The site on MhqR, an HTH-type transcriptional regulator from Bacillus subtilis, is a mostly helical stretch crowded with aspartate and glutamate, with small nonpolar side chains in between. Carboxylates are costly to strip of water, and small side chains offer little surface to bury, so an antibody Fv has to cover one kind of surface without paying too much for the other. All structures and binding effects here are computed, and none of these binders has been made or assayed.

Target sequence: MTEKSLKLFIVLSRAYRSINDHMNKHIHKHGLNPTEFAVLELLYHKGDQPLQQIGDKILLASGSITYVVDKLEQKELLIRKASPTDRRVTFAQITEKGIGLLNDIFPDHAAEIDEMISVLSEEEVEMCTEMLKRVGLNAKQFHNK

Starting Fv: VH: QVQLQESGPGLVKPSETLSLTCTVSGFSISNYNLHWVRQAPGKGLEWLGVIAPAGITHYNTPFTSRLTISVDTSKNQFSLKLSSVTAADTAVYYCARMKKKYFDHWGQGTLVTVSS VL: EIVLTQSPDFQSVTPKEKVTITCRASQSVDFFLHWYQQKPDQSPKLLIKHATKLESGIPSRFSGSGSGTDFTLTINSLEAEDAATYYCQQSRFGIVTFGQGTKLEIK

Backbone model:
Amino acid sequence: MTEKSLKLFIVLSRAYRSINDHMNKHIHKHGLNPTEFAVLELLYHKGDQPLQQIGDKILLASGSITYVVDKLEQKELLIRKASPTDRRVTFAQITEKGIGLLNDIFPDHAAEIDEMISVLSEEEVEMCTEMLKRVGLNAKQFHNK
Amino acid sequence: QVQLQESGPGLVKPSETLSLTCTVSGFSISNYNLHWVRQAPGKGLEWLGVIAPAGITHYNTPFTSRLTISVDTSKNQFSLKLSSVTAADTAVYYCARMKKKYFDHWGQGTLVTVSS
Amino acid sequence: EIVLTQSPDFQSVTPKEKVTITCRASQSVDFFLHWYQQKPDQSPKLLIKHATKLESGIPSRFSGSGSGTDFTLTINSLEAEDAATYYCQQSRFGIVTFGQGTKLEIK
């Protein structure tokens, strides 16, 4: 029924915004915007990445990835490196200062998310995750067409 | 400054309902998960339940049929009701504020004795 | 339900000595294990949060370590005022559990 589908979409959109707005305030307290945090988090967990791939992996405006990397480099949280195998390719590498910052932020970040989600039981979280994954994969198919 | 204060009757008869209120100051109850914890004389800490800002509650399994936690945002208070009490419910009752999955502030506690 | 088991239940200790208290979780709680001190007739007091982080105002002789299922609270140079009962605590999916407590007495 279209009414029920529209309700689900609205509820999902509001839940995402409420969680995201809260977490962005915490990120900003550490002198970062959400995109800067996403870049650092990627490098922290996945290691060095080519600049071109960072924009793709964080799914944000590709035109701003250079700008974000510049800002993070100015903050000494990452450095640029030429690839040892292809000097035309530039990698971003998180610095010791950046690692230290993420070590301070990430436990609190995860705890805040878990606290907001904790109104759901473990079974409800698992079920919700699976249902949203199916919807997201289906929606992606429409975008490709 | 953050403060939590339990209040309510110190003596409750068996089979009746234990009712407590936690009055808070220095923060809005709308912004935190708020908990009740109890401790029987000479025993350890026992978690009773939580109320989240949206009014969603979780209760410890043994208490799901007897426990109600509620909030009054206009008074900056939250409350506990435990029905059908027995002597086993004699304890010091604490209210506590959760922050990032730990309790950063506790009330001073109030002893409730269940006795005929 | 996640069960937290503390060891020992009770310990009589000499001032200035190092004391170690353990907490074992029945399932992983990652870093979300916290320690409290409770003195007689007082409310619990937060000591260590997220396994290793010392709460503001707590003496540096207290420290915490561990992750996953095995956690340790250490008091490096015990003082008489440290006579208390110590509890570990976790919270997962809105459900909170405490360890059974470890009582320290000073000789």

HC and LC mark the binder's heavy and light chains, and numbering runs sequentially along each chain shown.

## Variant 1: HC position 52

The replacement is HC alanine 52 to phenylalanine, in CDR-H2, where the alanine only grazes target Val119. The variant is expected to be a stronger binder than the start and becomes the running best. The ring lies against target Ser118 and Val119, while HC His58 loses its hydrogen bond to the Ser118 backbone. Filling space that a methyl group leaves open probably outweighs that loss.

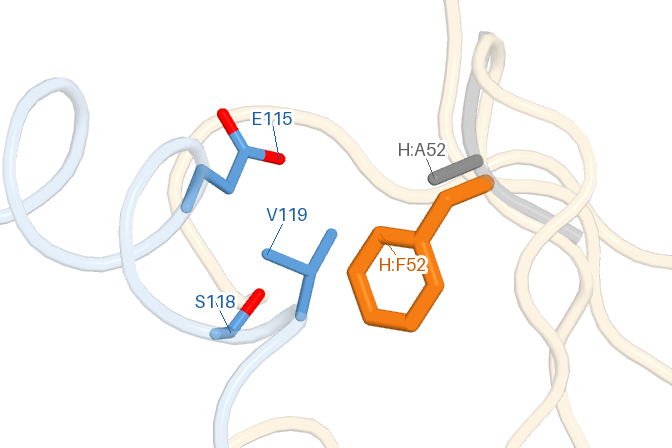
HC alanine 52 to phenylalanine beside target Glu115, Ser118 and Val119, with the old side chain gray, the new one orange and the target residues blue. Only one of the repeated predictions is pictured each time, with dashes for its possible hydrogen bonds; the discussion ignores those that don't recur across predictions.

## Variant 2: HC position 98

In CDR-H3, HC methionine 98, which just reaches target Glu115, changes to tyrosine. Predicted binding is about the same, and the methionine stays. The tyrosine rests against Glu115, but HC Lys101 loses its packing with target Asp114, and LC Phe32 shifts from target Ala110 and Ala111 to Pro107. The added bulk seems only to redistribute contact.

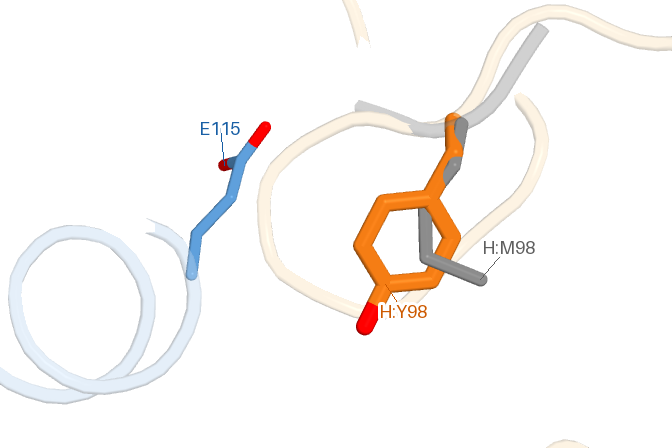
HC methionine 98 to tyrosine, with target Glu115.

## Variant 3: HC position 101

This variant takes HC lysine 101 to asparagine. The CDR-H3 lysine lies along target Ala111 and Asp114 and forms a salt bridge with the latter. An equally strong binder is expected, so the running best is unchanged. Asparagine hydrogen-bonds to Asp114, and LC Gly94 gains a backbone hydrogen bond with target Ser118, although LC Arg92 loses its salt bridge to target Glu122. The new polar contacts may make up for the lost ion pairs.

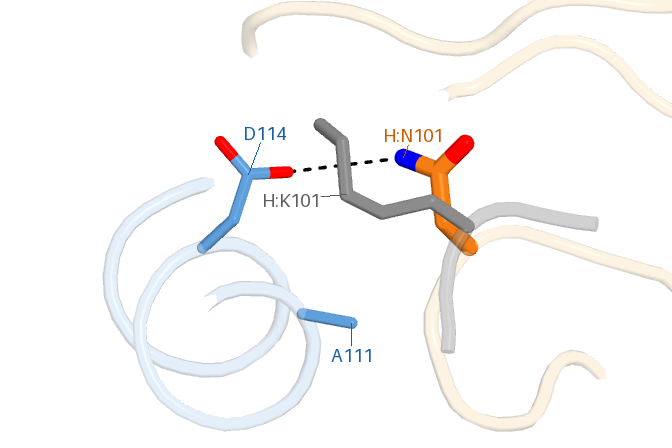
HC lysine 101 to asparagine, with target Ala111 and Asp114.

## Variant 4: LC position 93

LC phenylalanine 93 to glycine alters a CDR-L3 residue that covers target Ser121, Glu122 and Val125. The result is expected to be a weaker binder, though with some doubt, and is set aside. Glycine makes only glancing contact with target Ser118 and Glu122. New packing elsewhere, including LC Arg92 against Glu122, probably falls short of replacing the ring, and glycine may also loosen the loop.

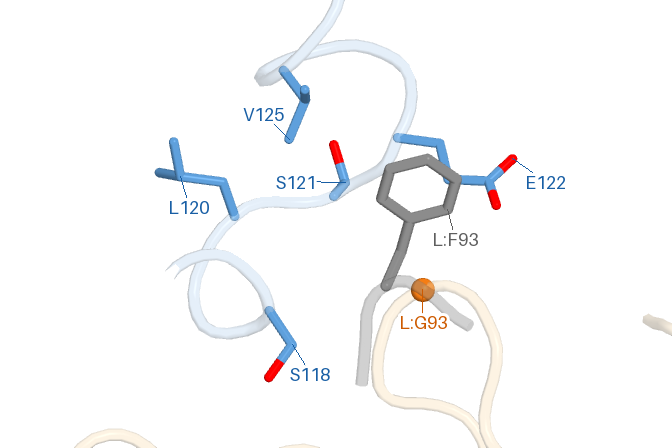
LC phenylalanine 93 to glycine, with target Ser118, Ser121, Glu122 and Val125.

## Variant 5: HC position 52

Here the replacement is HC phenylalanine 52 to leucine, at the ring that meets target Ser118 and Val119. This is expected to be a far weaker binder, and phenylalanine is retained. Leucine touches Val119 but not Ser118, and the hydrogen bond from HC His58 moves from the backbone of Val119 to that of Ser118. Since alanine also trails phenylalanine, the position appears to need a broad, flat side chain more than hydrophobicity alone.

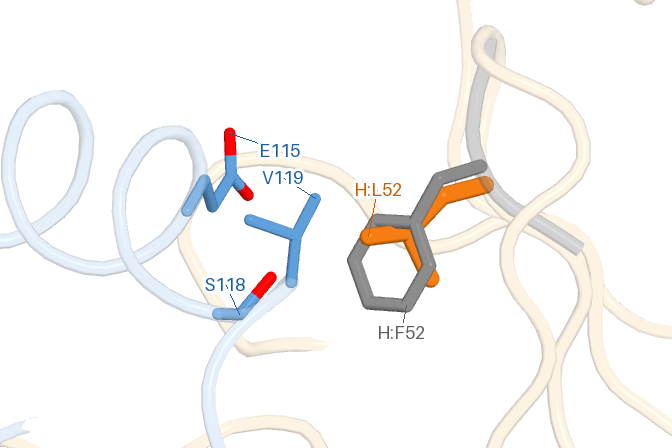
HC phenylalanine 52 to leucine, with target Glu115, Ser118 and Val119.

## Variant 6: LC position 91

LC serine 91, in faint contact with target Asp114 from CDR-L3, changes to isoleucine. The prediction is essentially unchanged, and serine stays. Isoleucine finds no lasting contact with the target, which may explain the indifference. Elsewhere HC Asn33 gains a hydrogen bond to target Glu115 and HC Lys100 a salt bridge to target Glu112, without evident benefit.

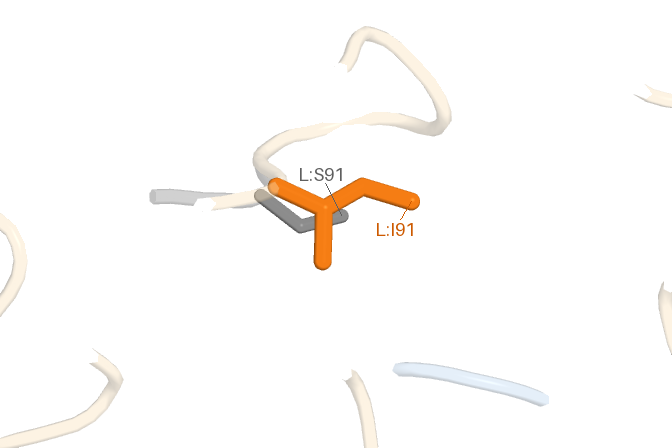
LC serine 91 to isoleucine, with no target residue near enough to draw.

## Variant 7: LC position 93

The replacement is LC phenylalanine 93 to arginine, where the ring sits over target Ser121, Glu122 and Val125. The variant is expected to be a comparable binder and is not carried forward. Arginine forms salt bridges with target Asp114 and Glu122 and lies against the latter, while HC His58 lets go of target Val119. Read alongside glycine, this suggests that a large side chain can serve here through either packing or charge.

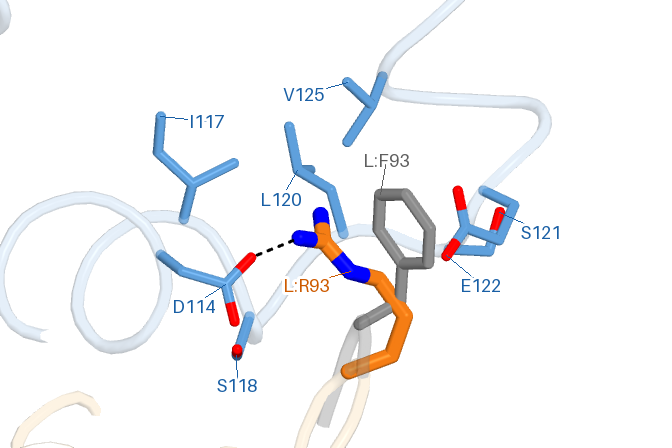
LC phenylalanine 93 to arginine, with target Asp114, Ser121, Glu122 and Val125.

## Variant 8: LC position 50

In CDR-L2, LC histidine 50 changes to tyrosine. The histidine touches target Pro107 and hydrogen-bonds to target Asp108. Neither a stronger nor a weaker binder is expected, so histidine remains. Tyrosine preserves both interactions and extends to target Ala111. Either polar ring seems able to do the same job.

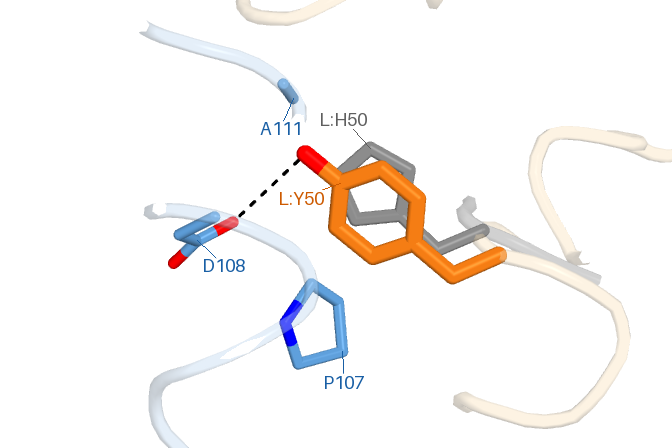
LC histidine 50 to tyrosine, with target Pro107, Asp108 and Ala111.

## Variant 9: HC position 100

This variant takes HC lysine 100 to arginine in CDR-H3. The lysine runs across target Asp108, Ala111 and Glu112, pairs its charge with Asp108, and hydrogen-bonds through its backbone to target Glu115. Arginine is expected to give a stronger binder, which becomes the running best. It keeps these contacts and adds a salt bridge to Glu112. In this loop, the wide guanidinium group probably helps by spanning carboxylates a helical turn apart.

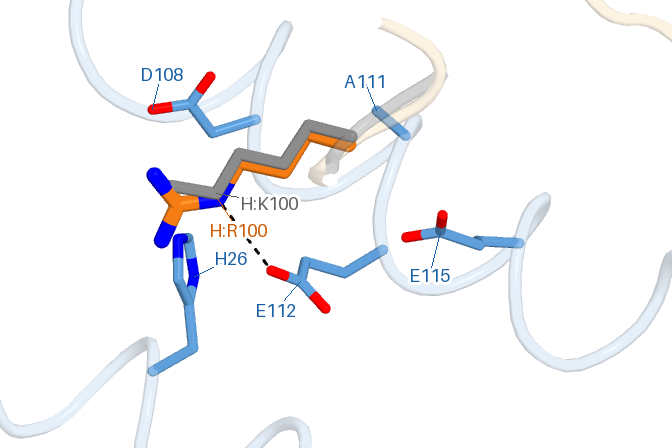
HC lysine 100 to arginine, with target Asp108, Ala111, Glu112 and Glu115.

## Variant 10: HC position 58

HC histidine 58 to lysine changes a CDR-H2 residue that leans on target Val119 and hydrogen-bonds to its backbone. Modelled binding holds level, and the running best keeps histidine. Lysine still touches Val119 but bonds to the backbone of target Ser118 and Leu120 instead. This looks like an even exchange between ways of satisfying exposed backbone at the end of a helix.

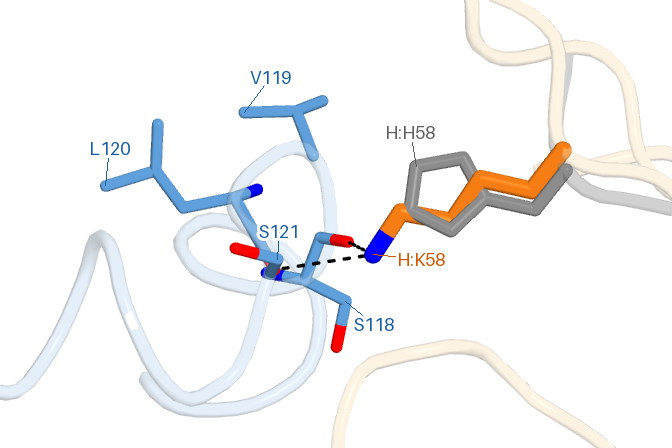
HC histidine 58 to lysine, with target Ser118, Val119, Leu120 and Ser121.

## Variant 11: HC position 101

The replacement is HC lysine 101 to leucine, at the residue that contacts target Ala111 and forms an ion pair with target Asp114. The variant is expected to bind about as well, and lysine stays. Leucine nestles against target Ala111, Asp114 and Glu115, while LC Arg92 switches its salt bridge from target Glu122 to Asp114. With asparagine also tolerated, positive charge at this position appears dispensable.

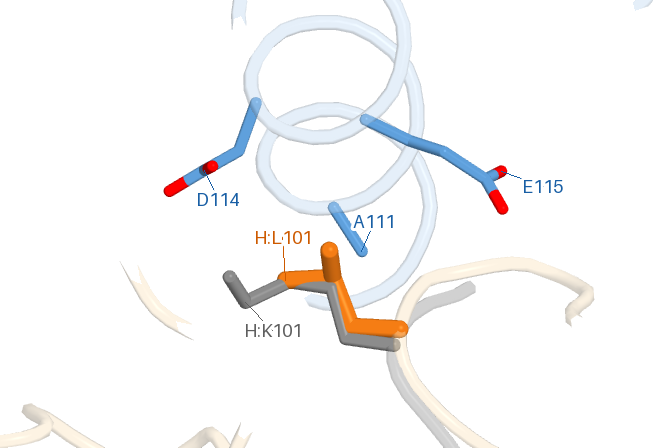
HC lysine 101 to leucine, with target Ala111, Asp114 and Glu115.

## Variant 12: HC position 100

HC arginine 100, salt-bridged to target Asp108 and Glu112, changes to glutamine. A weaker binder is expected, so the running best stands. Glutamine retains the backbone bond to target Glu115 and packing with target Asp108 and Ala111, and it hydrogen-bonds to target His26 and Glu112. The salt bridges are gone, and a neutral amide is likely a poor substitute for a cation among these acids.

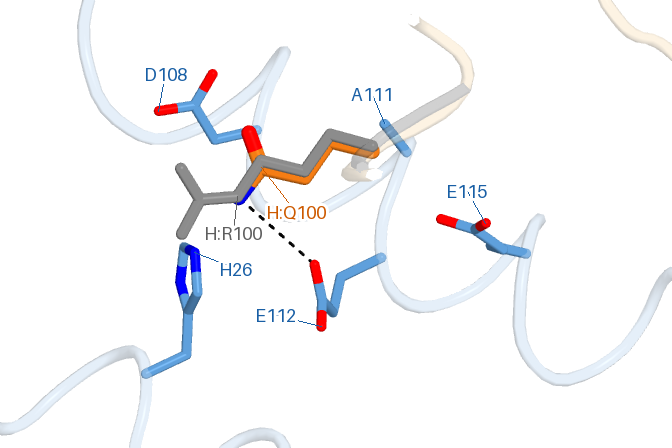
HC arginine 100 to glutamine, with target His26, Asp108, Ala111, Glu112 and Glu115.

## Variant 13: HC positions 58 and 100, LC position 50

This variant combines HC histidine 58 to valine, HC arginine 100 to lysine and LC histidine 50 to valine. On the target, the old residues respectively hold Val119, bridge Asp108 and Glu112, and meet Pro107 and Asp108. The combination is expected to be a far weaker binder and is dropped. It cannot be placed reliably on the target, so no new contacts can be read. Valine side chains cannot make the histidines' hydrogen bonds, which may matter, but no single replacement can be blamed.

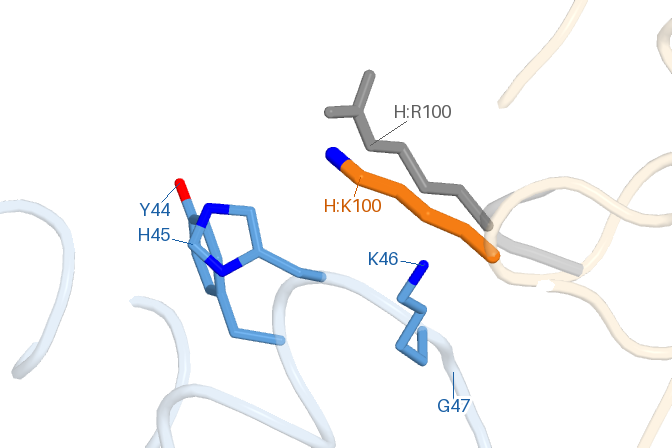
HC arginine 100 to lysine, with the old binder superimposed on the new pose near target Tyr44, His45, Lys46 and Gly47.

## Variant 14: HC position 100, LC positions 50 and 92

The replacements are HC arginine 100 to asparagine, LC histidine 50 to isoleucine and LC arginine 92 to tyrosine. Beforehand, HC Arg100 pairs with target Asp108 and Glu112, LC His50 contacts target Pro107 and Asp108, and LC Arg92 pairs with target Glu122. The variant is expected to be a much weaker binder, leaving the running best in place. Its position on the target is too uncertain to interpret. Removing several partners of the acidic surface at once is a plausible cause, though their shares cannot be separated.

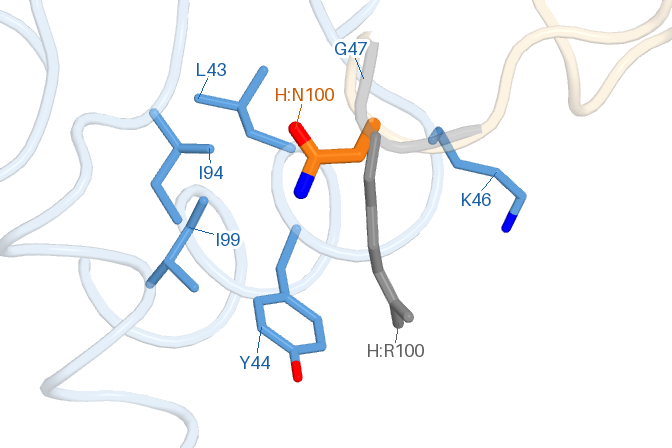
HC arginine 100 to asparagine, with the old binder superimposed on the new pose near target Leu43, Tyr44, Lys46, Gly47, Ile94 and Ile99.

## Variant 15: HC positions 58, 98 and 99

HC histidine 58 to lysine comes together with HC methionine 98 to leucine and HC lysine 99 to aspartate. The histidine holds target Val119, while both CDR-H3 residues merely brush target Glu115. This is expected to be a slightly stronger binder, and all three replacements enter the running best.

HC Lys58 bonds to the backbone of target Ser118 and Leu120 and touches Val119, and HC Leu98 settles against Glu115. HC Asp99, however, sits near the like charges of target Glu112 and Glu115, and HC Arg100 loses its bridge to Glu112. Lysine 58 alone makes no difference in variant 10, so the gain may involve the CDR-H3 pair or the combination, but it cannot be assigned to one residue.

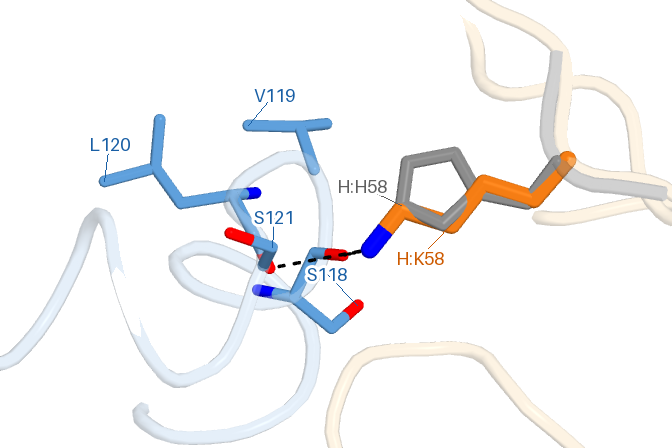
HC histidine 58 to lysine, with target Ser118, Val119, Leu120 and Ser121.

## Variant 16: HC position 99

The replacement is HC aspartate 99 to serine, at the carboxylate lying near target Glu112 and Glu115. The variant is expected to be a weaker binder, so aspartate is kept. Serine hardly reaches Glu115. HC Arg100 regains its bridge to Glu112 but comes close to the positive charge of target Lys29. Packing is lost between HC Lys58 and target Val119, and HC Asn33 and Leu98 both lose theirs with Glu115. The aspartate's own contacts do not explain its advantage; it may hold the loop in a shape that suits its neighbours.

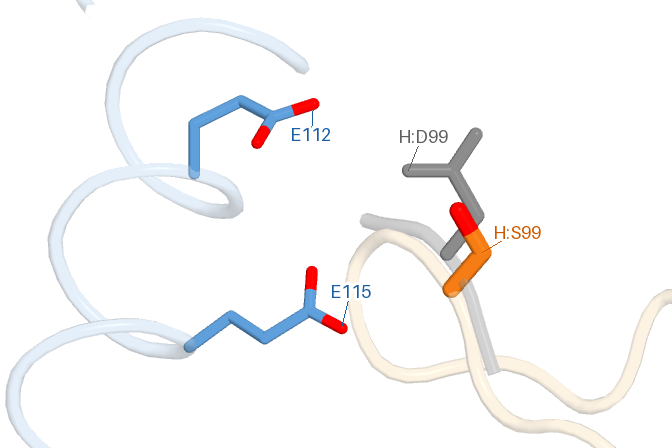
HC aspartate 99 to serine, with target Glu112 and Glu115.

## Variant 17: HC position 100

This variant takes HC arginine 100 to lysine. In the running best, the arginine lies against target Asp108 and Glu112 but forms a salt bridge only with Asp108. A slightly stronger binder is expected, and lysine is carried forward. It keeps the packing and the backbone bond to target Glu115, and pairs with Glu112 instead. The order is the reverse of variant 9, perhaps because arginine no longer bridges both acids in the altered loop and so loses its advantage.

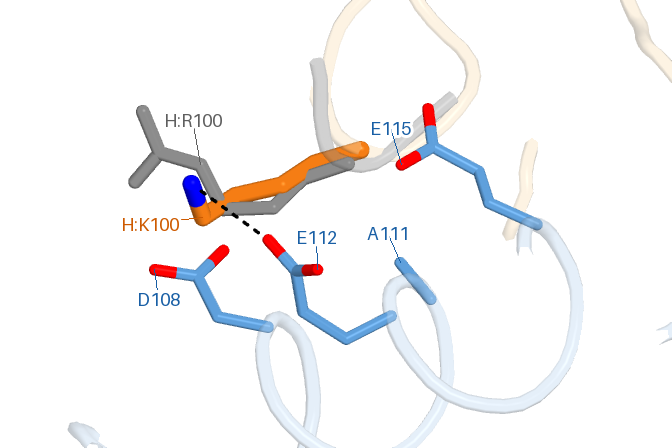
HC arginine 100 to lysine, with target Asp108, Ala111, Glu112 and Glu115.

## The overall best

Variant 17 is the best of the series: VH: QVQLQESGPGLVKPSETLSLTCTVSGFSISNYNLHWVRQAPGKGLEWLGVIFPAGITKYNTPFTSRLTISVDTSKNQFSLKLSSVTAADTAVYYCARLDKKYFDHWGQGTLVTVSS VL: EIVLTQSPDFQSVTPKEKVTITCRASQSVDFFLHWYQQKPDQSPKLLIKHATKLESGIPSRFSGSGSGTDFTLTINSLEAEDAATYYCQQSRFGIVTFGQGTKLEIK

It differs from the start by HC Phe52, Lys58, Leu98 and Asp99, with HC position 100 back at lysine and the LC unchanged. It is expected to be a far stronger binder than the start, and its interface is modelled with moderate confidence.

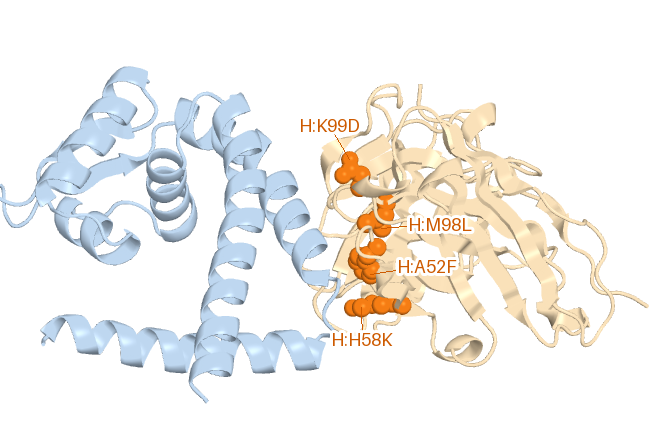
The whole final complex, with the target pale blue, the binder pale orange and the side chains that differ from the start as orange spheres.

## What this target wants

The predictions most clearly favor an aromatic ring at HC 52, covering target Ser118 and Val119, and a long cation at HC 100, facing target Asp108 and Glu112. Whether lysine or arginine does better there depends on the surrounding residues. They accept histidine or lysine as a donor to the target backbone at HC 58, a polar ring at LC 50, and phenylalanine or arginine at LC 93 near target Glu122. HC 101 and LC 91 tolerate the replacements tried. Alongside HC Lys58 and Leu98, aspartate is favored over serine at HC 99 despite the nearby acids.

The predictions disfavor alanine or leucine at HC 52, a neutral amide at HC 100, and probably glycine at LC 93. They also weigh heavily against replacing several of the binder's hydrogen-bonding and charged contact residues at once with side chains that cannot fill those roles.